Editing a minibinder against a DinB family protein

A lone tryptophan, set on a strand amid helices and loops, is the most distinctive residue of this site on a DinB family protein from Desulfovibrio. The binder is an 80-residue miniprotein. All structures and binding outcomes here come from computation, and none was measured.

Target sequence: MDLKKGQDIIEGFDALLHATDPALAHVRVTSGAWTLTEIVGHLVDSAANNHQRFARLISGNLEQFPPYEAENFVMVQQYDGCDFAEMANFWRQYNWLLMHIMQIIPANALENIWQRPDGPKSLRTLIEGYFEHIQMHSDHYRERMQQIAEDRK

Starting binder: MSLEELEEFFRELMRKGSFSYEEFVIFKMILEIAEEHGIELDEEEILEIVKEVHKRVFRDGTFSKNEAKDIIEELLGVKR

Modelled complex:
């Protein structure tokens, strides 16, 4: 599987995290909006859940895997109470582990199926969606940075 | 309500914390697909579709624009 696009997405978000002023990482622009730290925490949740799906799908089809409620997970784990630099570094290193795992997937295992209630999803499609989700939240993160900058003017 | 007025309405909901970024991404896709098919939707119809698509697309910690588009087309009745 060609992982160059996914690698570029991970490196792009990592660069964005390195460019972030930590003093702004816990700004909540409104009561229902995630802080920059919480966006990173949500991507850690995505990494953790998909790590386990990847590992299981390498060995064969996956019948059941529980979904999760993203906003609830971010709230109950209190990600905004975490140190931003430590969260950013953890996310980066966790994704380097996931890159290793994805690189070693045998070609035939990419077609193993997670039999979801909403319809089947191959390991290949799951990996593509994992990266696309990071890119979408990279855009989210940039928009949040702009909102924070505008609110401080 | 024009497309610009709908976008501002939902962006304001997002600013107030009543609408997530993920939901706003879905909203923008709904508008694009509805316009392509000449479908008019009011705010309530859009919100109902956004909530259903969000539930089906984002619960895995992944995102596929193609999957979201397919679900939106199904809910709008423009399935190929």
């Amino acid at each position: 599987m060609d992982l160059k696009k996914g690698q570029d997405i991970i490196e792009g978000f990592d660069a964005l995290l390195h460019a972030t002023d930590p003093a702004l990482a816990h700004v909540r622009v409104t009561s229902g909006a995630w802080t920059l730290t919480e966006i990173v925490g949500h991507l850690v949740d995505s990494a953790a859940n998909n790590h386990q799906r990847f590992a299981r799908l390498i060995s064969g089809n996956l019948e059941q895997f529980p979904p999760y409620e993203a906003e609830n997970f971010v709230m109950v784990q209190q990600y905004d109470g975490c140190d931003f630099a430590e969260m950013a570094n953890f996310w980066r290193q966790y994704n380097w582990l996931l890159m290793h795992i994805m690189q070693i997937i045998p070609a035939n295992a990419l077609e193993n199926i997670w039999q979801r209630p909403d319809g089947p999803k191959s390991l290949r499609t799951l990996i593509e969606g994992y990266f696309e989700h990071i890119q979408m939240h990279s855009d989210h993160y940039r928009e949040r940075m702009q909102q924070i900058a505008e609110d401080r003017k | 309500m024009s497309l610009e007025e709908l976008e501002e309405f939902f962006r304001e909901l997002m600013r107030k914390g009543s609408f997530s970024y993920e939901e706003f991404v879905i909203f923008k896709m709904i508008l694009e697909i509805a316009e392509e098919h000449g479908i008019e939707l009011d705010e309530e119809e859009i919100l109902e579709i956004v909530k259903e698509v969000h539930k089906r697309v984002f619960r895995d910690g992944t995102f596929s624009k193609n999957e979201a588009k397919d679900i939106i087309e199904e809910l709008l009745g423009v399935k190929r």

Each trial edits the template, meaning the best design so far, and is compared with it. Edited residues always belong to the binder, and the partners they touch belong to the target.

1. Asn66, in the binder's fourth helix, has no lasting contact with the target. What does N66K do? Predicted binding is about the same, and the template stays. Lysine finds no steady partner either, so its added length and charge probably go unused.

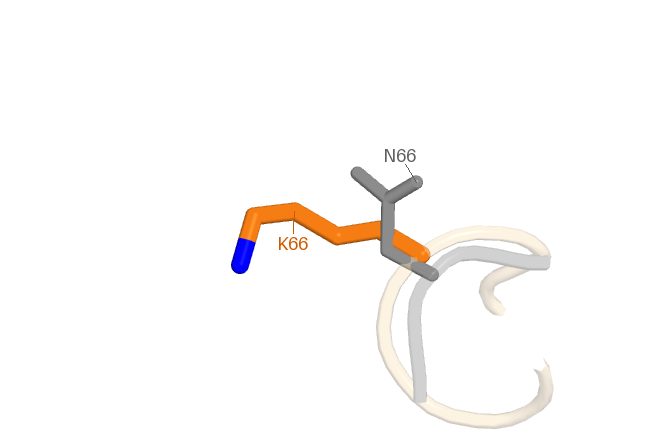
N66K has no target residue near enough to draw; close-ups show old side chains in gray, new ones in orange and target residues in blue. Only one of the repeated predictions is pictured each time, with dashes for its possible hydrogen bonds; a bond that most other predictions lack is treated as absent in the text.

2. Arg11, in the first helix, forms a salt bridge with the target's Glu143. How does R11K fare? It ranks about level and is not kept. Lysine retains the positive charge but makes no steady contact, which suggests that this bridge contributes little.

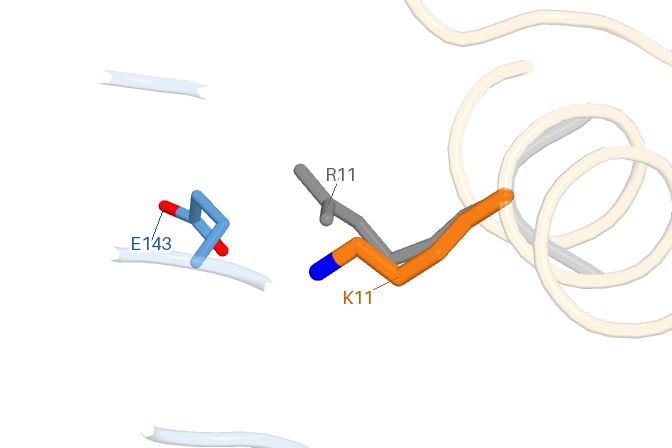
R11K is shown with the target's Glu143.

3. In the binder's loop between helices three and four, Phe58 and Phe63 both rest against the target's His133 and Met136. Phe63 also touches Glu132 and hydrogen-bonds to Gly129, backbone to backbone. What follows from F58Q/F63Y? A large predicted loss, so the template stands. Tyr63 keeps the old contacts, while Gln58 only grazes Ala70. Removing nonpolar cover from Met136 may be costly, but the added hydroxyl at 63 could also be responsible.

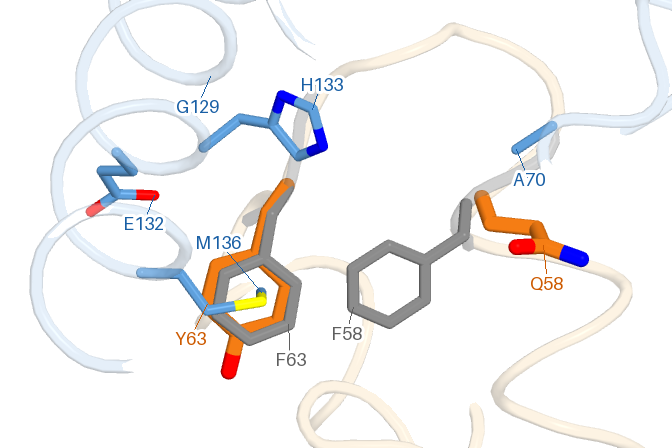
F58Q/F63Y is shown with the target's Ala70, Gly129, Glu132, His133 and Met136.

4. Gly61, in the same loop, hydrogen-bonds through its backbone to the target's Ser46, Asn50 and His133. What happens with G61Y? The ranking hardly moves, and glycine stays. Tyrosine preserves those bonds, adds one to Tyr68, and lies against His42, Asp45, Ser46, Asn49 and Tyr68. There is evidently room for a ring, but losses elsewhere, including binder Glu22's bond to the target's His42, may cancel its benefit.

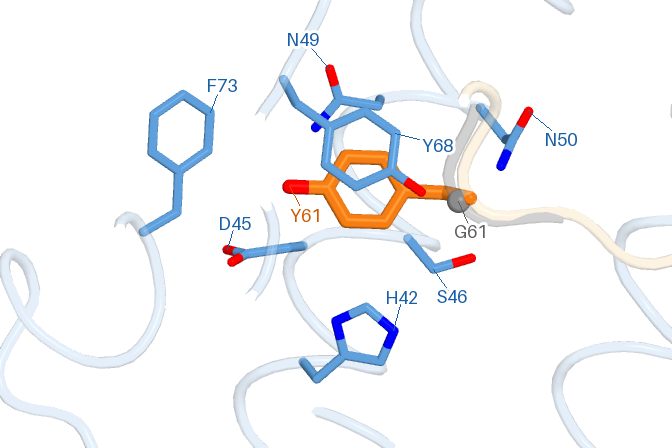
G61Y is shown with the target's His42, Asp45, Ser46, Asn49, Asn50 and Tyr68.

5. Loop residue Arg59 lies against the target's Pro67 and forms a salt bridge with Asp118. What is the effect of R59Q? Predicted binding is essentially unchanged, and the edit is dropped. Glutamine still meets Pro67, hydrogen-bonds to Asp118 and gains a backbone bond with Tyr68. A long, neutral, polar side chain seems able to stand in for the charged one.

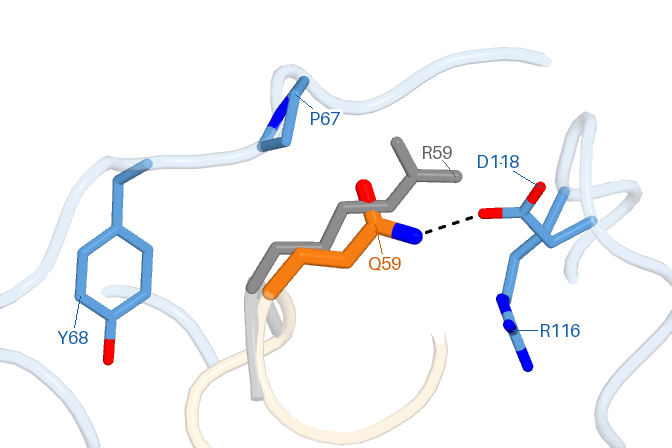
R59Q is shown with the target's Pro67, Tyr68, Arg116 and Asp118.

6. Tyr21, in the second helix, sits against the target's Met136 and His140. Where does Y21N rank? Far worse, so tyrosine remains. Asparagine only brushes His140, and binder Arg11 loses its bridge to the target's Glu143. A broad ring can cover a methionine and a histidine together, which a short amide probably cannot.

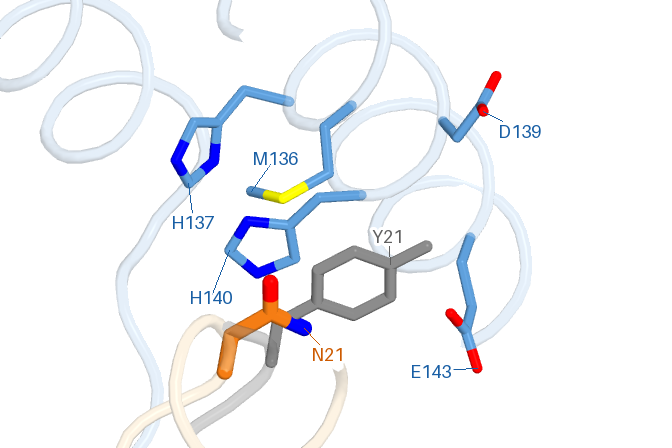
Y21N is shown with the target's Met136, His137, Asp139, His140 and Glu143.

7. Arg11 pairs with the target's Glu143, Arg59 meets Pro67 and Asp118, and Phe63 contacts Gly129, Glu132, His133 and Met136. What comes of R11W/R59M/F63R? The variant is a much poorer predicted binder and is set aside. Trp11 leans on Glu143, Met59 just reaches Tyr68 and Glu69, and Arg63 keeps phenylalanine's partners. Placing a charge against Met136 may be unfavorable, but salt bridges vanish too, and the causes cannot be separated.

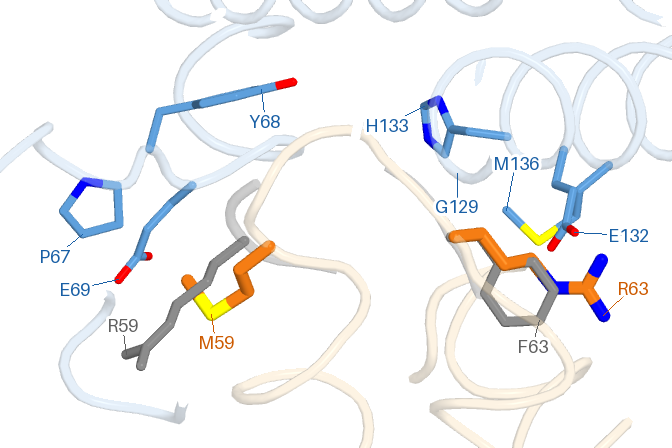
R59M and F63R are shown with the target's Pro67, Tyr68, Glu69, Gly129, Glu132, His133 and Met136.

8. Glu22, in the second helix, hydrogen-bonds to the target's His42 and His137, while Glu67, in the fourth, forms salt bridges with Arg116 and Lys121. How does E22D/E67I compare? It ranks about the same, leaving the template in place. The shorter Asp22 bonds only to His137, and Ile67 skims Lys121 and Thr125. New contacts, from binder Arg59 to the target's Glu69 and binder Thr62 to the target's Lys121, may offset the losses.

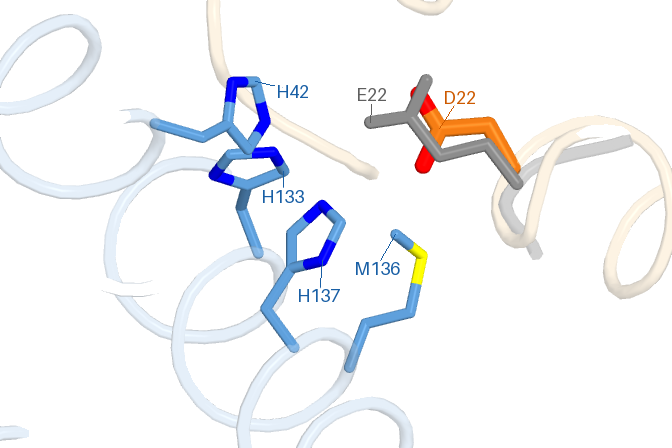
E22D is shown with the target's His42, His133, Met136 and His137.

9. Phe58 covers the target's His133 and Met136. Nearby, Asp60 rests on Trp114, forms salt bridges with Arg116 and Lys121, and bonds through its backbone to Asn50 and Arg53. What does F58L/D60N bring? A predicted gain, and this becomes the template. Leu58 still touches Met136, and Asn60 keeps Trp114 and Arg53 but gives up the other partners. Binder Glu22 gains a bond to the target's His133. A neutral residue may sit more easily beside tryptophan, or leucine may fit better; neither edit is tested alone.

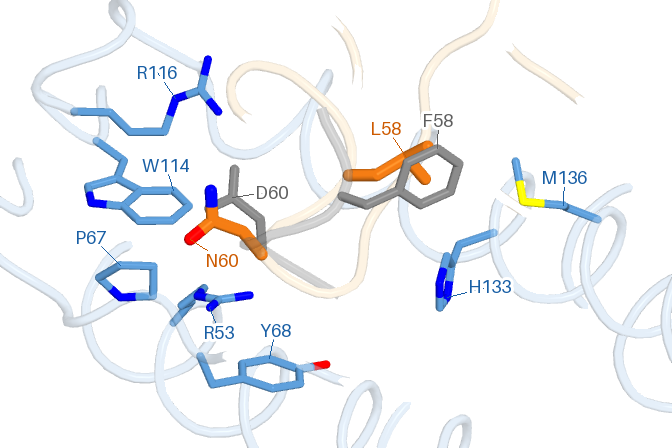
F58L/D60N is shown with the target's Arg53, Trp114, Arg116, His133 and Met136.

10. Asn60 now meets the target's Arg53 and Trp114, while Phe63 contacts Gly129, His133 and Met136. What is the result of N60Q/F63R? It ranks far worse and is discarded. The model cannot place this variant reliably, so no new contacts can be described. F63R is shared with trial 7, which casts suspicion on arginine here, although the longer side chain at 60 could also interfere.

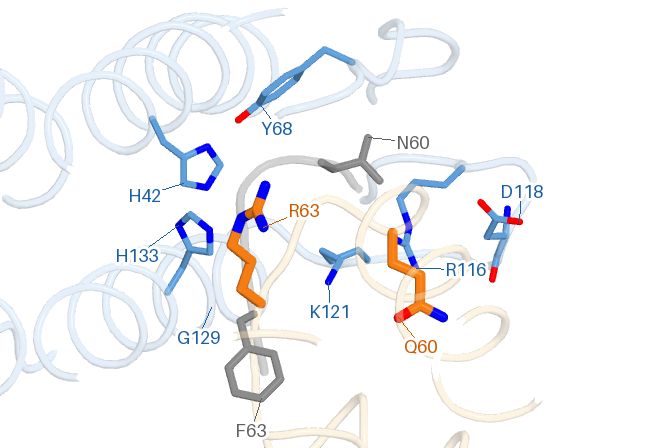
N60Q/F63R, overlaid on the template's pose, is shown with the target's His42, Tyr68, Arg116, Asp118, Lys121, Gly129 and His133.

11. Asn60 lies against the target's Trp114, with its backbone bonded to Arg53. What does N60S do? It is expected to help, and serine enters the template. Ser60 keeps both contacts and restores the backbone bond to Asn50. Binder Arg15 also gains contacts with the target's Thr30 and Gly32, though binder Gly61 and Thr62 lose some hydrogen bonds. A smaller side chain may let the loop settle more comfortably beside the tryptophan.

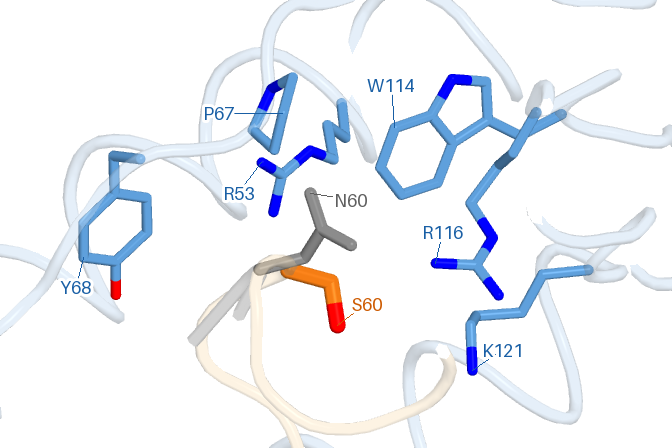
N60S is shown with the target's Arg53, Pro67, Tyr68, Trp114, Arg116 and Lys121.

12. Loop residue Ser64 makes only glancing contact with the target's Gly129 and Glu132. How does S64D rank? About level, so the template is unchanged. Aspartate forms a salt bridge with Lys121, but binder Lys55 loses its bridge to the target's Asp118. The exchange of charge pairs may leave little net benefit.

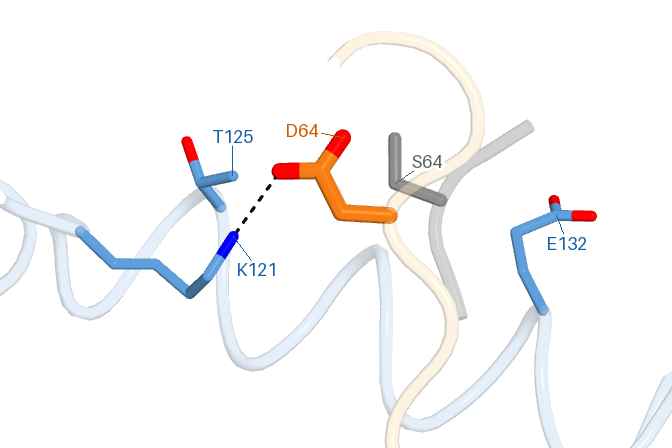
S64D is shown with the target's Lys121, Thr125 and Glu132.

13. Gly17, in the loop after the first helix, lightly touches the target's Gly32. What follows from G17D? The edit is expected to hurt and is not kept. Aspartate presses against Gly32 and brings its negative charge near the target's Glu71, while binder Arg15 loses its hold on Thr30 and Gly32. Repulsion and crowding are both plausible causes.

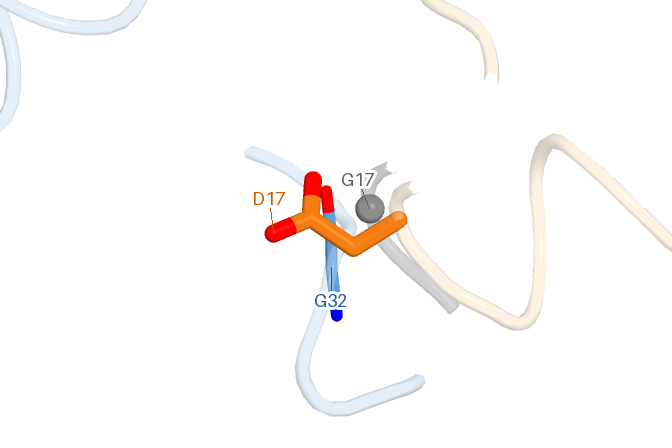
G17D is shown with the target's Gly32.

14. In the current template, Glu67 forms a salt bridge with the target's Lys121. What happens with E67N? The predicted loss is large, and glutamate stays. Asn67 only grazes Arg116, the binder shifts on the target, and binder Arg15 leaves the target's Thr30 and Gly32. Lost charge cannot be the whole explanation, since isoleucine was tolerated in trial 8, albeit with E22D on an earlier template. Asparagine's weak preference for helices may contribute.

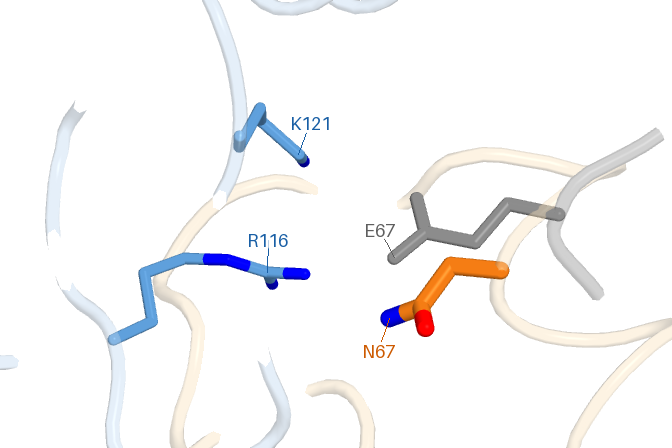
E67N is shown with the target's Arg116 and Lys121.

15. Loop residue Ser20 brushes the target's Glu71. Arg56, in the third helix, bonds through its backbone to Arg116, and Lys65, in the fourth, does likewise to Glu132. How does S20N/R56I/K65P fare? It is a poorer predicted binder, and none of it is carried forward. Asn20 hydrogen-bonds to Glu71 and Ile56 keeps the Arg116 bond, while Pro65 merely rests against Glu132. Proline has no backbone NH to donate, making it a reasonable suspect, though it is not isolated.

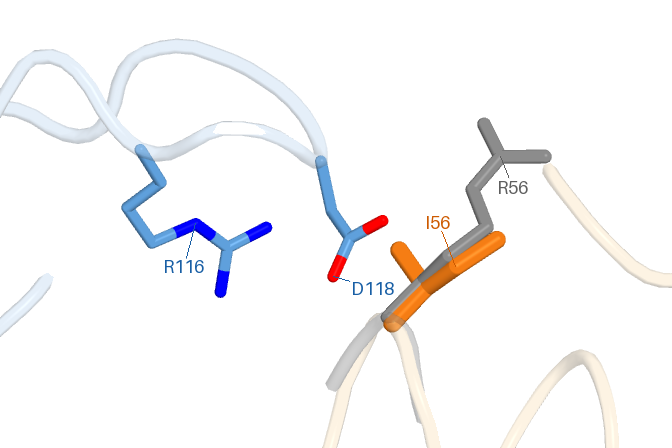
R56I is shown with the target's Arg116 and Asp118.

16. Arg56 has its backbone bond to the target's Arg116, its helix neighbor Val57 skims Lys121, and Ser64 lightly touches Gly129 and Glu132. What comes of R56I/V57N/S64D? This ranks better and becomes the template. Ile56 keeps the bond and also lies against Asp118, Asn57 has no steady partner, and Asp64 pairs with Lys121. Binder Lys65 now forms a salt bridge with the target's Glu132. Since S64D alone was neutral, the gain probably needs at least one other edit, perhaps by removing positive charge near the target's Arg116.

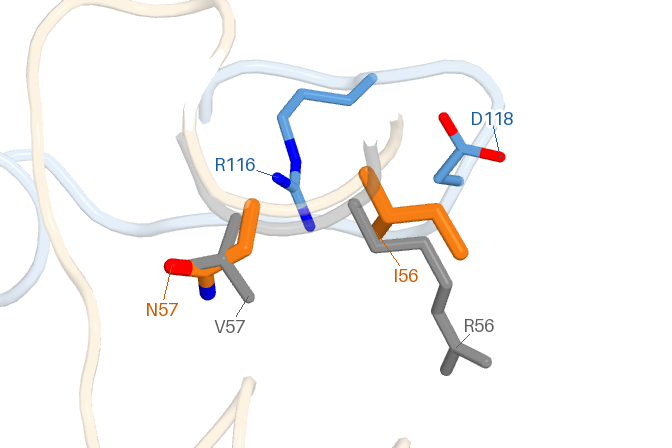
R56I and V57N are shown with the target's Arg116 and Asp118.

17. Ile56 touches the target's Asp118 and bonds through its backbone to Arg116. What is the effect of I56L? A predicted loss, so isoleucine stays. Leucine still meets Asp118 but loses the Arg116 bond, which both arginine and isoleucine supported. Its different shape may nudge the backbone out of position.

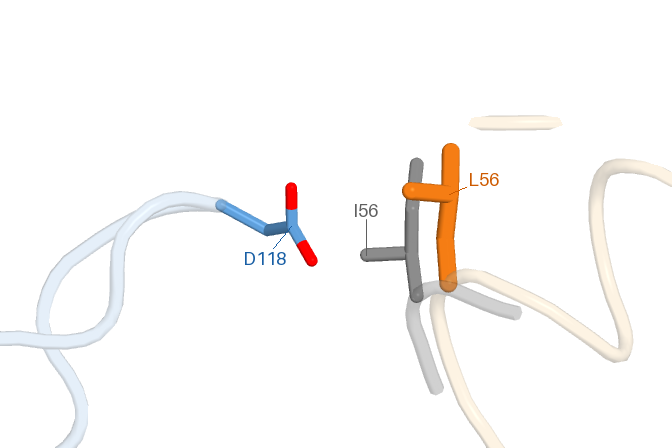
I56L is shown with the target's Asp118.

The best design comes from trial 16. It differs from the start by R56I/V57N/F58L/D60S/S64D and is a far better predicted binder, with a confidently modelled interface.

Final binder: MSLEELEEFFRELMRKGSFSYEEFVIFKMILEIAEEHGIELDEEEILEIVKEVHKINLRSGTFDKNEAKDIIEELLGVKR

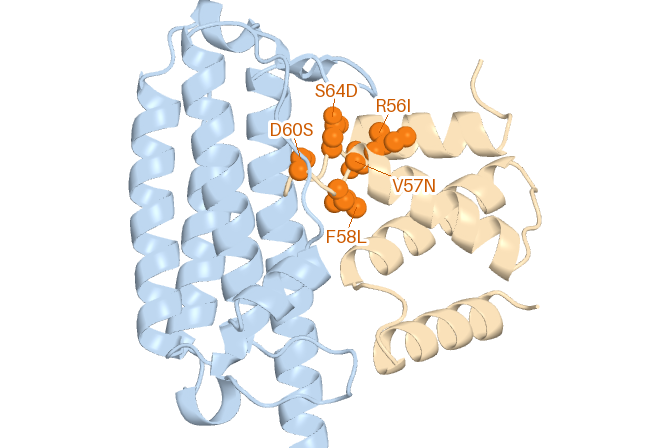
The final complex shows the target in pale blue, the binder in pale orange and the side chains changed from the start as orange spheres.

The predictions favor a binder that covers the target's Met136 and neighboring histidines with ring-bearing or nonpolar side chains. Tyr21 has the clearest support, and Val25 and Phe63 lie on the same patch. Every variant that replaced Phe63 ranked far worse, though always alongside other edits. At binder position 58, leucine appears in a gain and glutamine in a loss.

The binder's loop from 59 to 63 carries much of the modelled interface through backbone hydrogen bonds to the target's Ser46, Asn50, Arg53, Tyr68, Gly129 and His133. Position 60, beside the target's Trp114, does best with a small, neutral serine, and position 56 favors isoleucine over leucine. Binder Asp64 and Glu67 face the target's basic Arg116 and Lys121 patch, although an added salt bridge alone need not improve predicted binding. Positions 11, 59, 61 and 66 tolerate the single edits tried.

The predictions argue against asparagine at binder positions 21 and 67, and against aspartate at 17, near the target's Glu71. With less certainty, they also disfavor arginine at 63 and proline at 65.